Interviewer: An arginine on one helix of the flagellar protein FliT, from a Gammaproteobacteria bacterium, sits at the centre of this site. Our binder is an antibody Fv.

The target: MSYSEPLWSKVIMMTDKMLDHARQEHWPDVTVIESQRQVLIKQCFDSSTALSALATVRDNIMQVMRVDKEISQLCEKKRASIAIDLNGQRHSRKACQSYQQCG

The starting design: VH: QVQLVQSGAEVKKPGSSVKVSCKASGGSFTESIISWVRQAPGQGLEWMGGIIIIIDTANYAQKFQGRVTITADESTSTAYMELSSLRSEDTAVYYCARDLLSKLYLDFWGQGTLVTVSS VL: DIVMTQSPDSLAVSLGERATINCKSSQSLFYSKNNKNLLAWYQQKPGQPPKLLIYWASSRESGVPDRFSGSGSGTDFTLTISSLQAEDVAVYYCQQVLQSPLTFGQGTKVEIK

A model of the two together, with the target as the first chain:
């Protein structure tokens, strides 16, 4: 049994595309890709296969988080006067709503 | 100064369920993995499962699949482990332990919760 | 599952002498992305939770005395207590964190001879 490396590679590619769009201030595209990425991230965490390579899965999560942090910083620069205040929402749902506020 | 504080000891009858809480303070809960490890009297350590907080996803050891549920509440920085269909061999001390996504080792442990299963 | 096997099961050592605990894994614990062996050592004193001593096979956790050292790679690892103190009486566990399920060795009880 092996975890799905092709799925993680696609998640990473989509994350890089999100950063490209964020740098070009194409915020609606960031939002669309983020929503599509959420579906693939969930597929990466199917039962035993996704988590059998725990260290690798954790590194992939960390890579996505690093890029998402940069995207969030770009969003904050554009909308410096607006604080992002998301009550009790899930991480991926919270991130999606934040990008919409930049557009 | 990370702390993990667990709920108190419990006495349960066979066939019932137990839910143990683990409240974290002094660190980044969102970037944590919370593992649950049990230790039967006089025995070694047995990993039951863990939850990656940021993606709200739990993974379980096959032995416990179907009987254990691990959840977390980010608003209270608390993880939970529920074990159902209890048997006498489930008598053990149950520990929560923290791992950060960036570290890959269990650096802080809760004080343990004794669960006794007897008729 | 990665099986972790410790030896010996128990060990009696005179104060000030060296204690050596071996841990073998059923497959390599080397993680190429960070060039570390994902093996940890824990100390558990009676009535207490486990306490982290060594991470990544050979890195000492903050606050752990320098008489504790870890070594080894791949499948073979060693915890050494260079000069045993009375407070070192405990059970010691190795653990792999490379993949799920996380697995522990069976433990090694260290006593004063």
């Amino acid at each position: 049994m092996s975890y799905s490396e092709p799925l993680w590679s696609k998640v990473i590619m989509m994350t890089d595309k999100m950063l490209d769009h964020a740098r070009q201030e194409h915020w609606p595209d960031v939002t669309v890709i983020e929503s599509q990425r959420q579906v693939l991230i969930k597929q990466c965490f199917d039962s035993s296969t996704a988590l059998s390579a725990l260290a690798t899965v954790r590194d992939n999560i960390m890579q996505v988080m690093r890029v998402d942090k940069e995207i969030s910083q770009l969003c904050e620069k554009k909308r410096a006067s607006i604080a992002i205040d998301l009550n009790g929402q899930r991480h991926s749902r919270k991130a999606c709503q934040s990008y919409q506020q930049c557009g | 100064q990370v702390q993990l504080v667990q709920s108190g000891a419990e006495v349960k009858k066979p066939g019932s369920s137990v839910k143990v809480s683990c409240k974290a303070s002094g660190g980044s809960f969102t970037e944590s993995i919370i593992s649950w490890v049990r230790q039967a009297p006089g025995q070694g350590l047995e990993w039951m499962g863990g939850i990656i907080i940021i993606i709200d996803t739990a993974n379980y050891a096959q032995k416990f699949q179907g009987r254990v549920t691990i959840t977390a509440d980010e608003s209270t920085s608390t993880a939970y482990m529920e074990l159902s269909s209890l048997r006498s061999e489930d008598t053990a001390v149950y520990y929560c332990a923290r791992d950060l996504l960036s570290k890959l080792y269990l650096d802080f442990w809760g004080q343990g919760t004794l669960v006794t299963v007897s008729s | 599952d990665i099986v972790m096997t410790q030896s010996p099961d128990s060990l009696a050592v005179s104060l000030g002498e060296r204690a050596t605990i071996n841990c073998k894994s059923s497959q390599s614990l080397f993680y190429s992305k960070n060039n570390k062996n994902l093996l940890a050592w824990y100390q558990q004193k009676p009535g207490q939770p486990p306490k982290l001593l060594i991470y990544w096979a050979s890195s000492r956790e903050s606050g752990v005395p320098d008489r504790f050292s870890g070594s080894g790679s791949g499948t073979d690892f060693t915890l050494t207590i260079s000069s045993l103190q009375a407070e070192d009486v405990a059970v010691y566990y190795c653990q792999q964190v490379l993949q799920s399920p996380l697995t522990f060795g069976q433990g090694t009880k260290v006593e004063i001879k």

How do they meet?

Designer: Every structure and binding effect here is computed, not measured. Numbering runs sequentially along each chain; binder residues are marked heavy or light, and all others are the target's. Heavy CDR3 surrounds that arginine, Arg58. Heavy CDR2 covers hydrophobic Phe45, Leu51, Ile61 and Met65, while the light chain reaches Ala55 and Asp59.

Interviewer: Is the mutant with heavy L101V and light Q99T a stronger binder than the start?

Designer: No, it is predicted to be weaker. Heavy Leu101 lies against Arg58, Ile61, Met62 and Met65, and light Gln99 against Ser52. The mutant cannot be placed reliably, but valine may be too short.

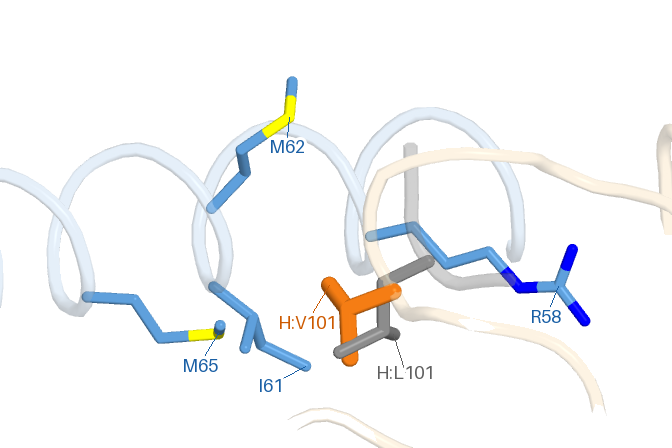
Heavy L101V beside Arg58, Ile61, Met62 and Met65, with the old side chain gray, the new orange and target residues blue. Each close-up shows one of several predicted models, with close polar atoms joined by dashes; the text follows the consensus of the predictions, so the two can differ.

Interviewer: What is the net effect of heavy L100T with heavy L104V?

Designer: A predicted loss in binding. Both leucines meet Arg58, heavy Leu100 through a backbone hydrogen bond and heavy Leu104 through packing. Without a dependable mutant structure, the cause stays open.

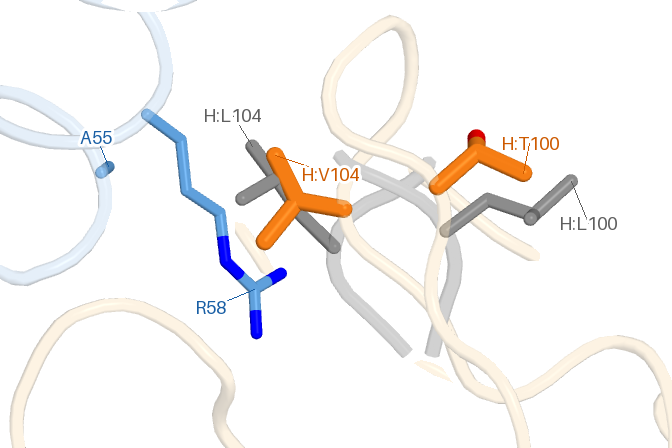
Heavy L100T and L104V near Ala55 and Arg58.

Interviewer: Would heavy L104I with light Y31T bind more weakly or more strongly?

Designer: More weakly, the prediction says. One substitution reshapes a neighbour of Arg58; the other removes a CDR1 tyrosine that covers Thr56 and hydrogen-bonds to Asp59 and the Ala55 backbone. The new geometry is uncertain, but threonine probably lacks that reach.

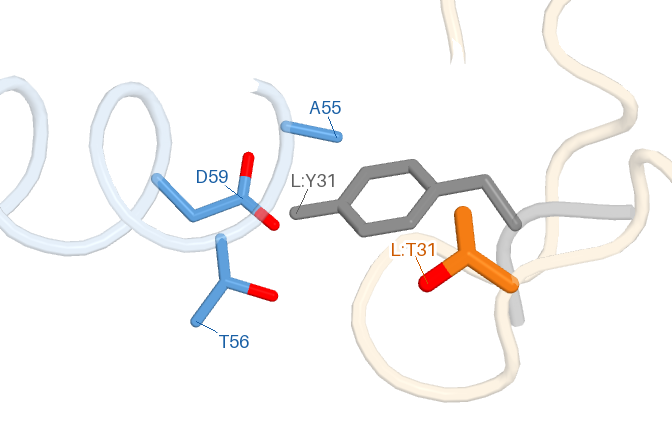
Light Y31T beside Ala55, Thr56 and Asp59.

Interviewer: Do heavy L101Y and light L98M weaken or strengthen the association?

Designer: They are predicted to weaken it, leaving no trustworthy arrangement. Light Leu98 bonds to Ala55 through its backbone, as methionine could, so I suspect tyrosine fits poorly between Arg58 and Met65.

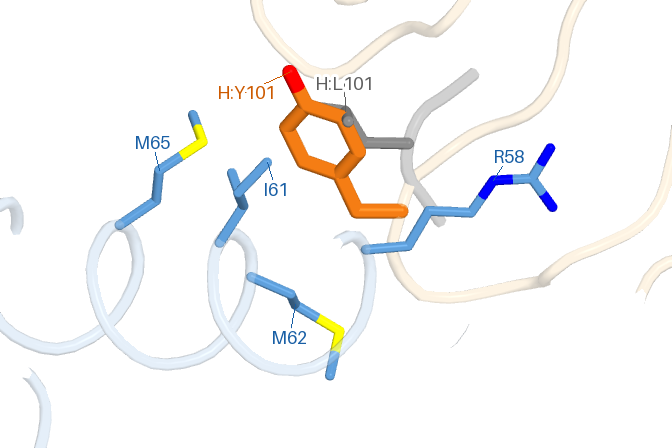
Heavy L101Y among Arg58, Ile61, Met62 and Met65.

Interviewer: Is the binder improved by heavy N59T and light L102F?

Designer: It appears not; computed binding worsens. Heavy Asn59 rests on Leu51, and light Leu102 only grazes Leu54. Their replacements' contacts are too uncertain to explain the loss.

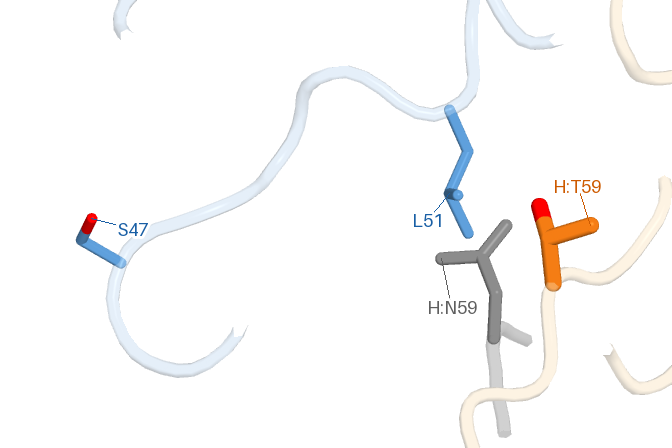
Heavy N59T near Ser47 and Leu51.

Interviewer: Do heavy D99R and light S100A make a stronger binder?

Designer: No, a weaker one is predicted. Heavy Asp99 forms a salt bridge with Arg58, whereas light Ser100 merely brushes Leu51, Ser52 and Leu54. Repulsion between arginines is plausible, though no reliable structure shows it.

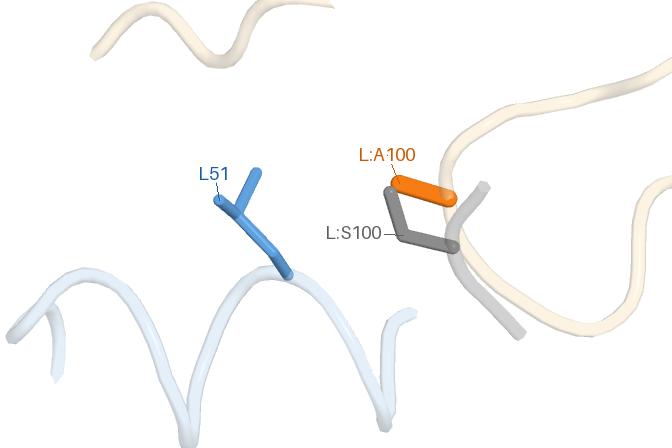
Light S100A beside Leu51.

Interviewer: What is the net effect of heavy D99N with light L102F?

Designer: A loss in modelled binding, with the geometry unresolved. Asparagine keeps aspartate's size but cannot form the Arg58 salt bridge, suggesting charge matters. The phenylalanine near Leu54 could also be responsible.

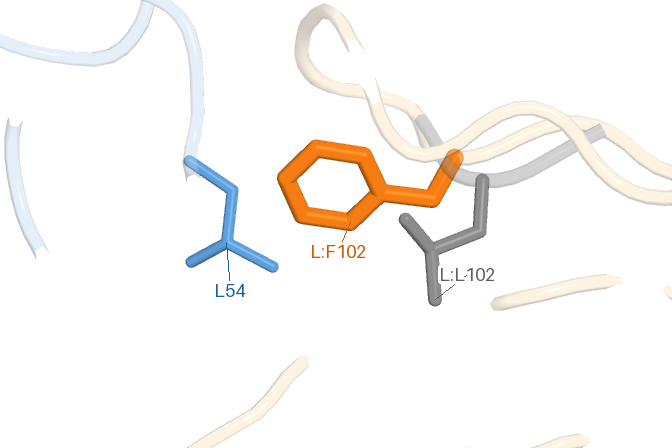
Light L102F beside Leu54.

Interviewer: Would heavy L104Y with light L38Y bind more weakly or more strongly?

Designer: Probably neither; the predictions are roughly equal. Heavy Tyr104 stays against Arg58 and hydrogen-bonds to Asp59, while light Tyr38 settles on Ala55. However, heavy Ile33 and heavy Leu101 stop packing against Arg58, and light Tyr31 loses its Ala55 bond, perhaps cancelling the gains. The start remains the current lead.

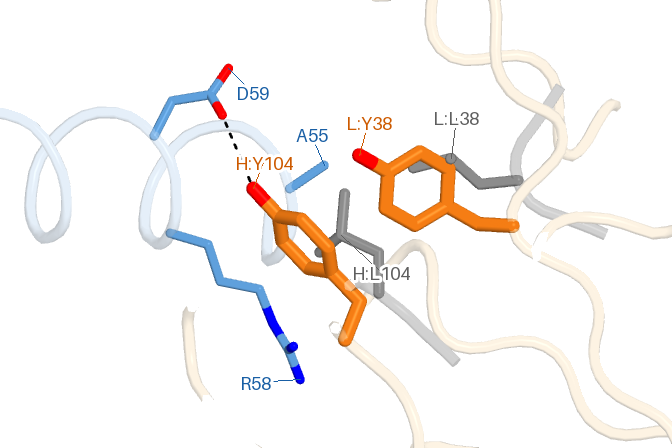
Heavy L104Y and light L38Y around Ala55, Arg58 and Asp59.

Interviewer: Do heavy I55W and heavy A58I weaken or strengthen the association?

Designer: Neither, by prediction, so both are dropped. Tryptophan extends the old Phe45 contact to Trp8, Ile41, Ile61 and Val64, while heavy position 58 makes no lasting contact either way. The contacts don't explain why broader packing brings nothing.

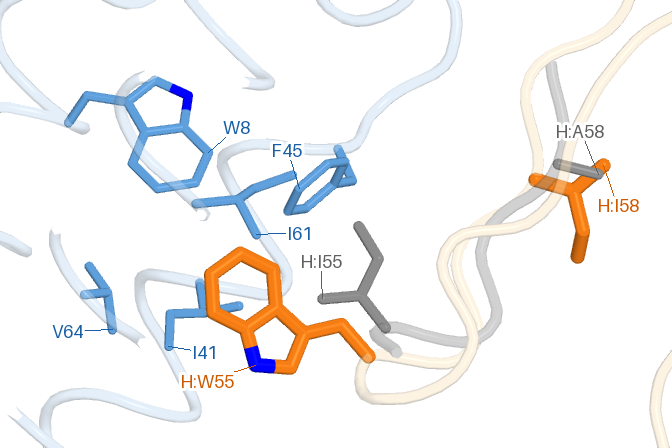
Heavy I55W and A58I with Trp8, Ile41, Phe45, Ile61 and Val64.

Interviewer: Is the binder improved by heavy I55V and heavy L104H?

Designer: It appears so, by a large predicted margin, and this becomes the current lead. Heavy Val55 keeps Phe45 and adds Ile61. Where leucine only leaned on Arg58, heavy His104 also touches Ala55 and hydrogen-bonds to Arg58 and Asp59. A compact ring that both donates and accepts hydrogen bonds may suit that charged pair, though either substitution could drive the gain.

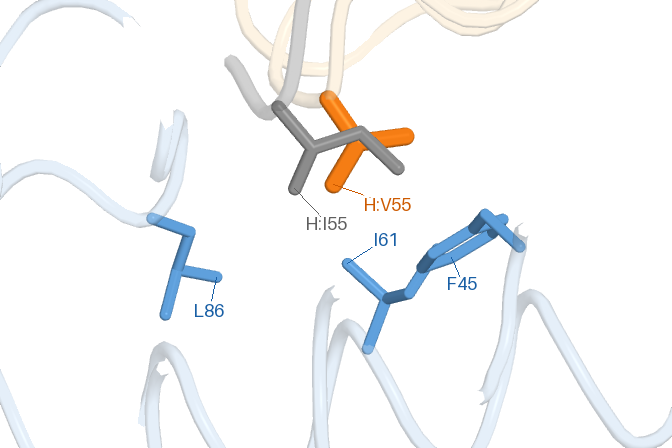
Heavy I55V near Phe45, Ile61 and Leu86.

Interviewer: Is the mutant adding light K33E and light S100L stronger than the current lead?

Designer: No, it is predicted to be weaker. Light Leu100 packs against Leu51 and Leu54 but loses serine's backbone bond to Ser52. Light Glu33, like the lysine, only skims Asp59, though their like charges may repel.

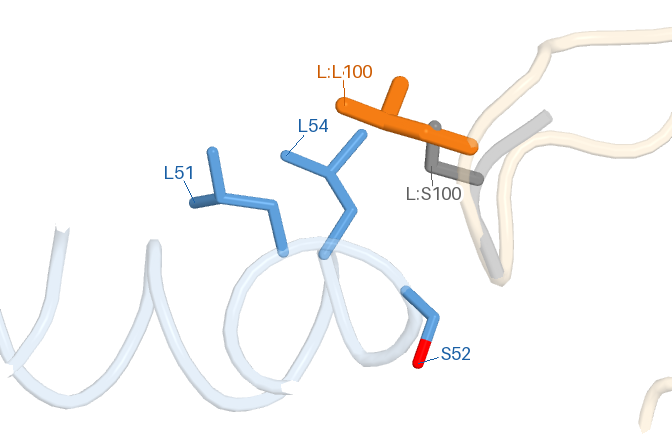
Light S100L beside Leu51, Ser52 and Leu54.

Interviewer: What is the net effect of heavy I54N with heavy L101Y?

Designer: A large predicted loss. Heavy Asn54 still meets Met65, now as a polar neighbour. Heavy Tyr101 lies on Ile61, Met62 and Met65, but Arg58 loses its bonds to the backbone at heavy positions 100 and 101. The bulky ring may displace the loop.

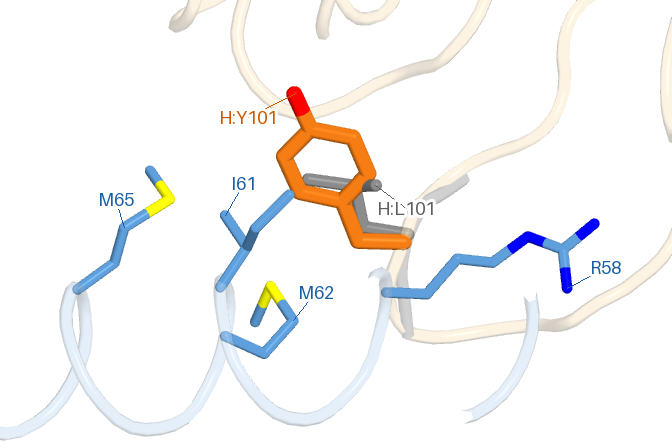
Heavy L101Y with Arg58, Ile61, Met62 and Met65.

Interviewer: Would heavy L101S with light L102I bind more weakly or more strongly?

Designer: Far more weakly, as modelled. Light Ile102 gains packing on Leu54, but heavy Ser101 leaves Met62 and scarcely reaches Arg58, which also loses its bond to heavy His104. Leucine may brace that whole arrangement.

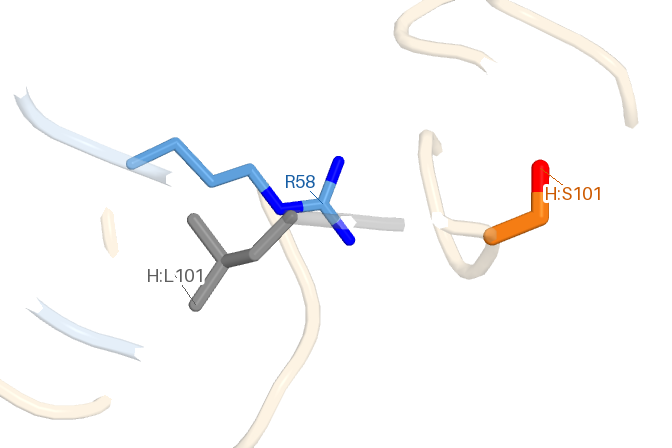
Heavy L101S near Arg58, with the old binder overlaid on the new pose.

Interviewer: Do heavy H104T and light L98Y weaken or strengthen the association?

Designer: They weaken it, in the prediction. Light Tyr98 preserves the backbone bond to Ala55. Heavy Thr104 still touches Arg58 but gives up histidine's hydrogen bonds and Ala55 packing, the likelier cause.

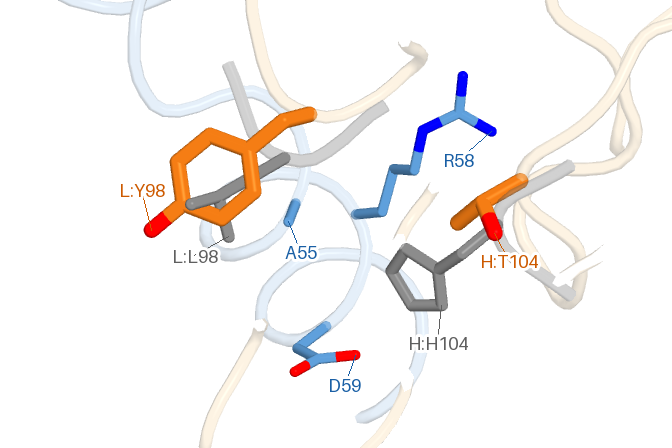
Heavy H104T and light L98Y around Ala55, Arg58 and Asp59.

Interviewer: Is the binder improved by heavy N59R and light Y31T?

Designer: It appears not; predicted binding worsens greatly. Heavy Arg59 keeps Leu51 and adds hydrogen bonds to the Phe45 and Ser47 backbones, but light Thr31 loses tyrosine's hold on Ala55, Thr56 and Asp59. Light Lys33 and light Asn34 pick up Asp59, apparently without compensating.

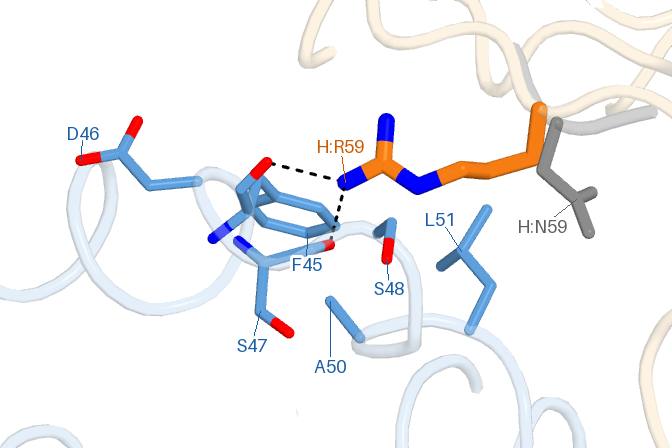
Heavy N59R near Phe45, Ser47, Ser48 and Leu51.

Interviewer: Do heavy I54V and light K33R give a stronger binder than the current lead?

Designer: Yes, it is predicted to be stronger, and both are kept. Heavy Val54 retains Met65 and adds His91. Light Arg33 hydrogen-bonds to Asn60, which lysine hardly reached, and heavy Ile33 regains contact with Arg58. Arginine's longer reach may help, but the substitutions' effects cannot be separated.

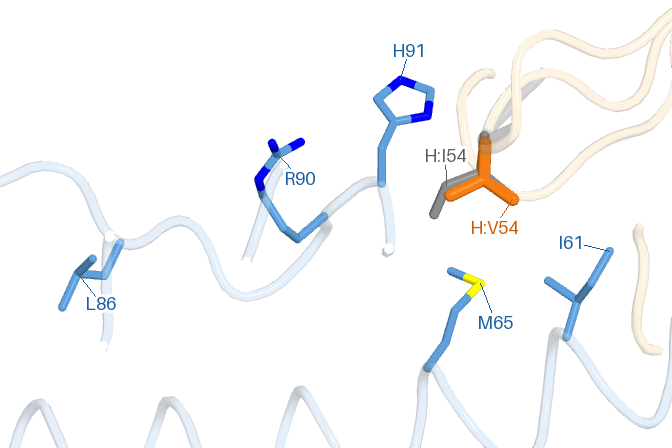
Heavy I54V near Ile61, Met65, Arg90 and His91.

Interviewer: Which design comes out best overall?

Designer: The one carrying heavy I54V, I55V and L104H with light K33R. It is predicted to bind far better than the start, with moderate confidence in its interface.

Its sequence: VH: QVQLVQSGAEVKKPGSSVKVSCKASGGSFTESIISWVRQAPGQGLEWMGGIIIVVDTANYAQKFQGRVTITADESTSTAYMELSSLRSEDTAVYYCARDLLSKHYLDFWGQGTLVTVSS VL: DIVMTQSPDSLAVSLGERATINCKSSQSLFYSRNNKNLLAWYQQKPGQPPKLLIYWASSRESGVPDRFSGSGSGTDFTLTISSLQAEDVAVYYCQQVLQSPLTFGQGTKVEIK

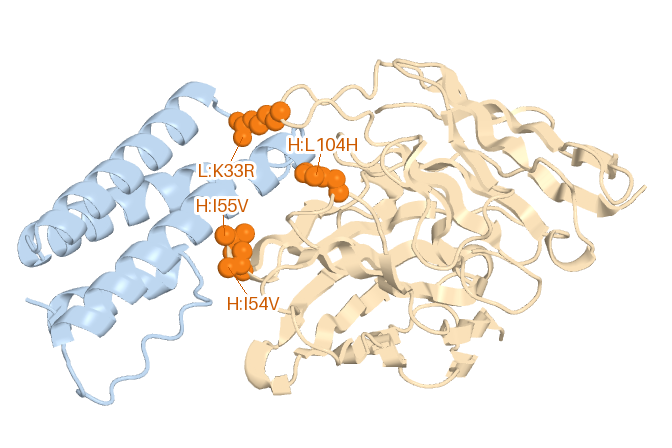
The whole final complex, target pale blue and binder pale orange, with side chains that differ from the start as orange spheres.

Interviewer: So what does this target want from a binder?

Designer: The predictions favor enclosing Arg58 and Asp59, with an acid at heavy 99, backbone hydrogen bonds from leucines at heavy 100 and 101, histidine at heavy 104 and tyrosine at light 31. They also favor compact hydrophobic side chains at heavy 54 and 55, facing Met65, Phe45 and Ile61, and arginine at light 33 for Asn60.

Because the substitutions come in pairs, each preference is an inference. Still, the predictions argue against removing the heavy Asp99 charge, shrinking or enlarging heavy Leu101, or replacing heavy His104 or light Tyr31 with threonine. Extra contacts at the edges do not appear to make up for disturbing that centre.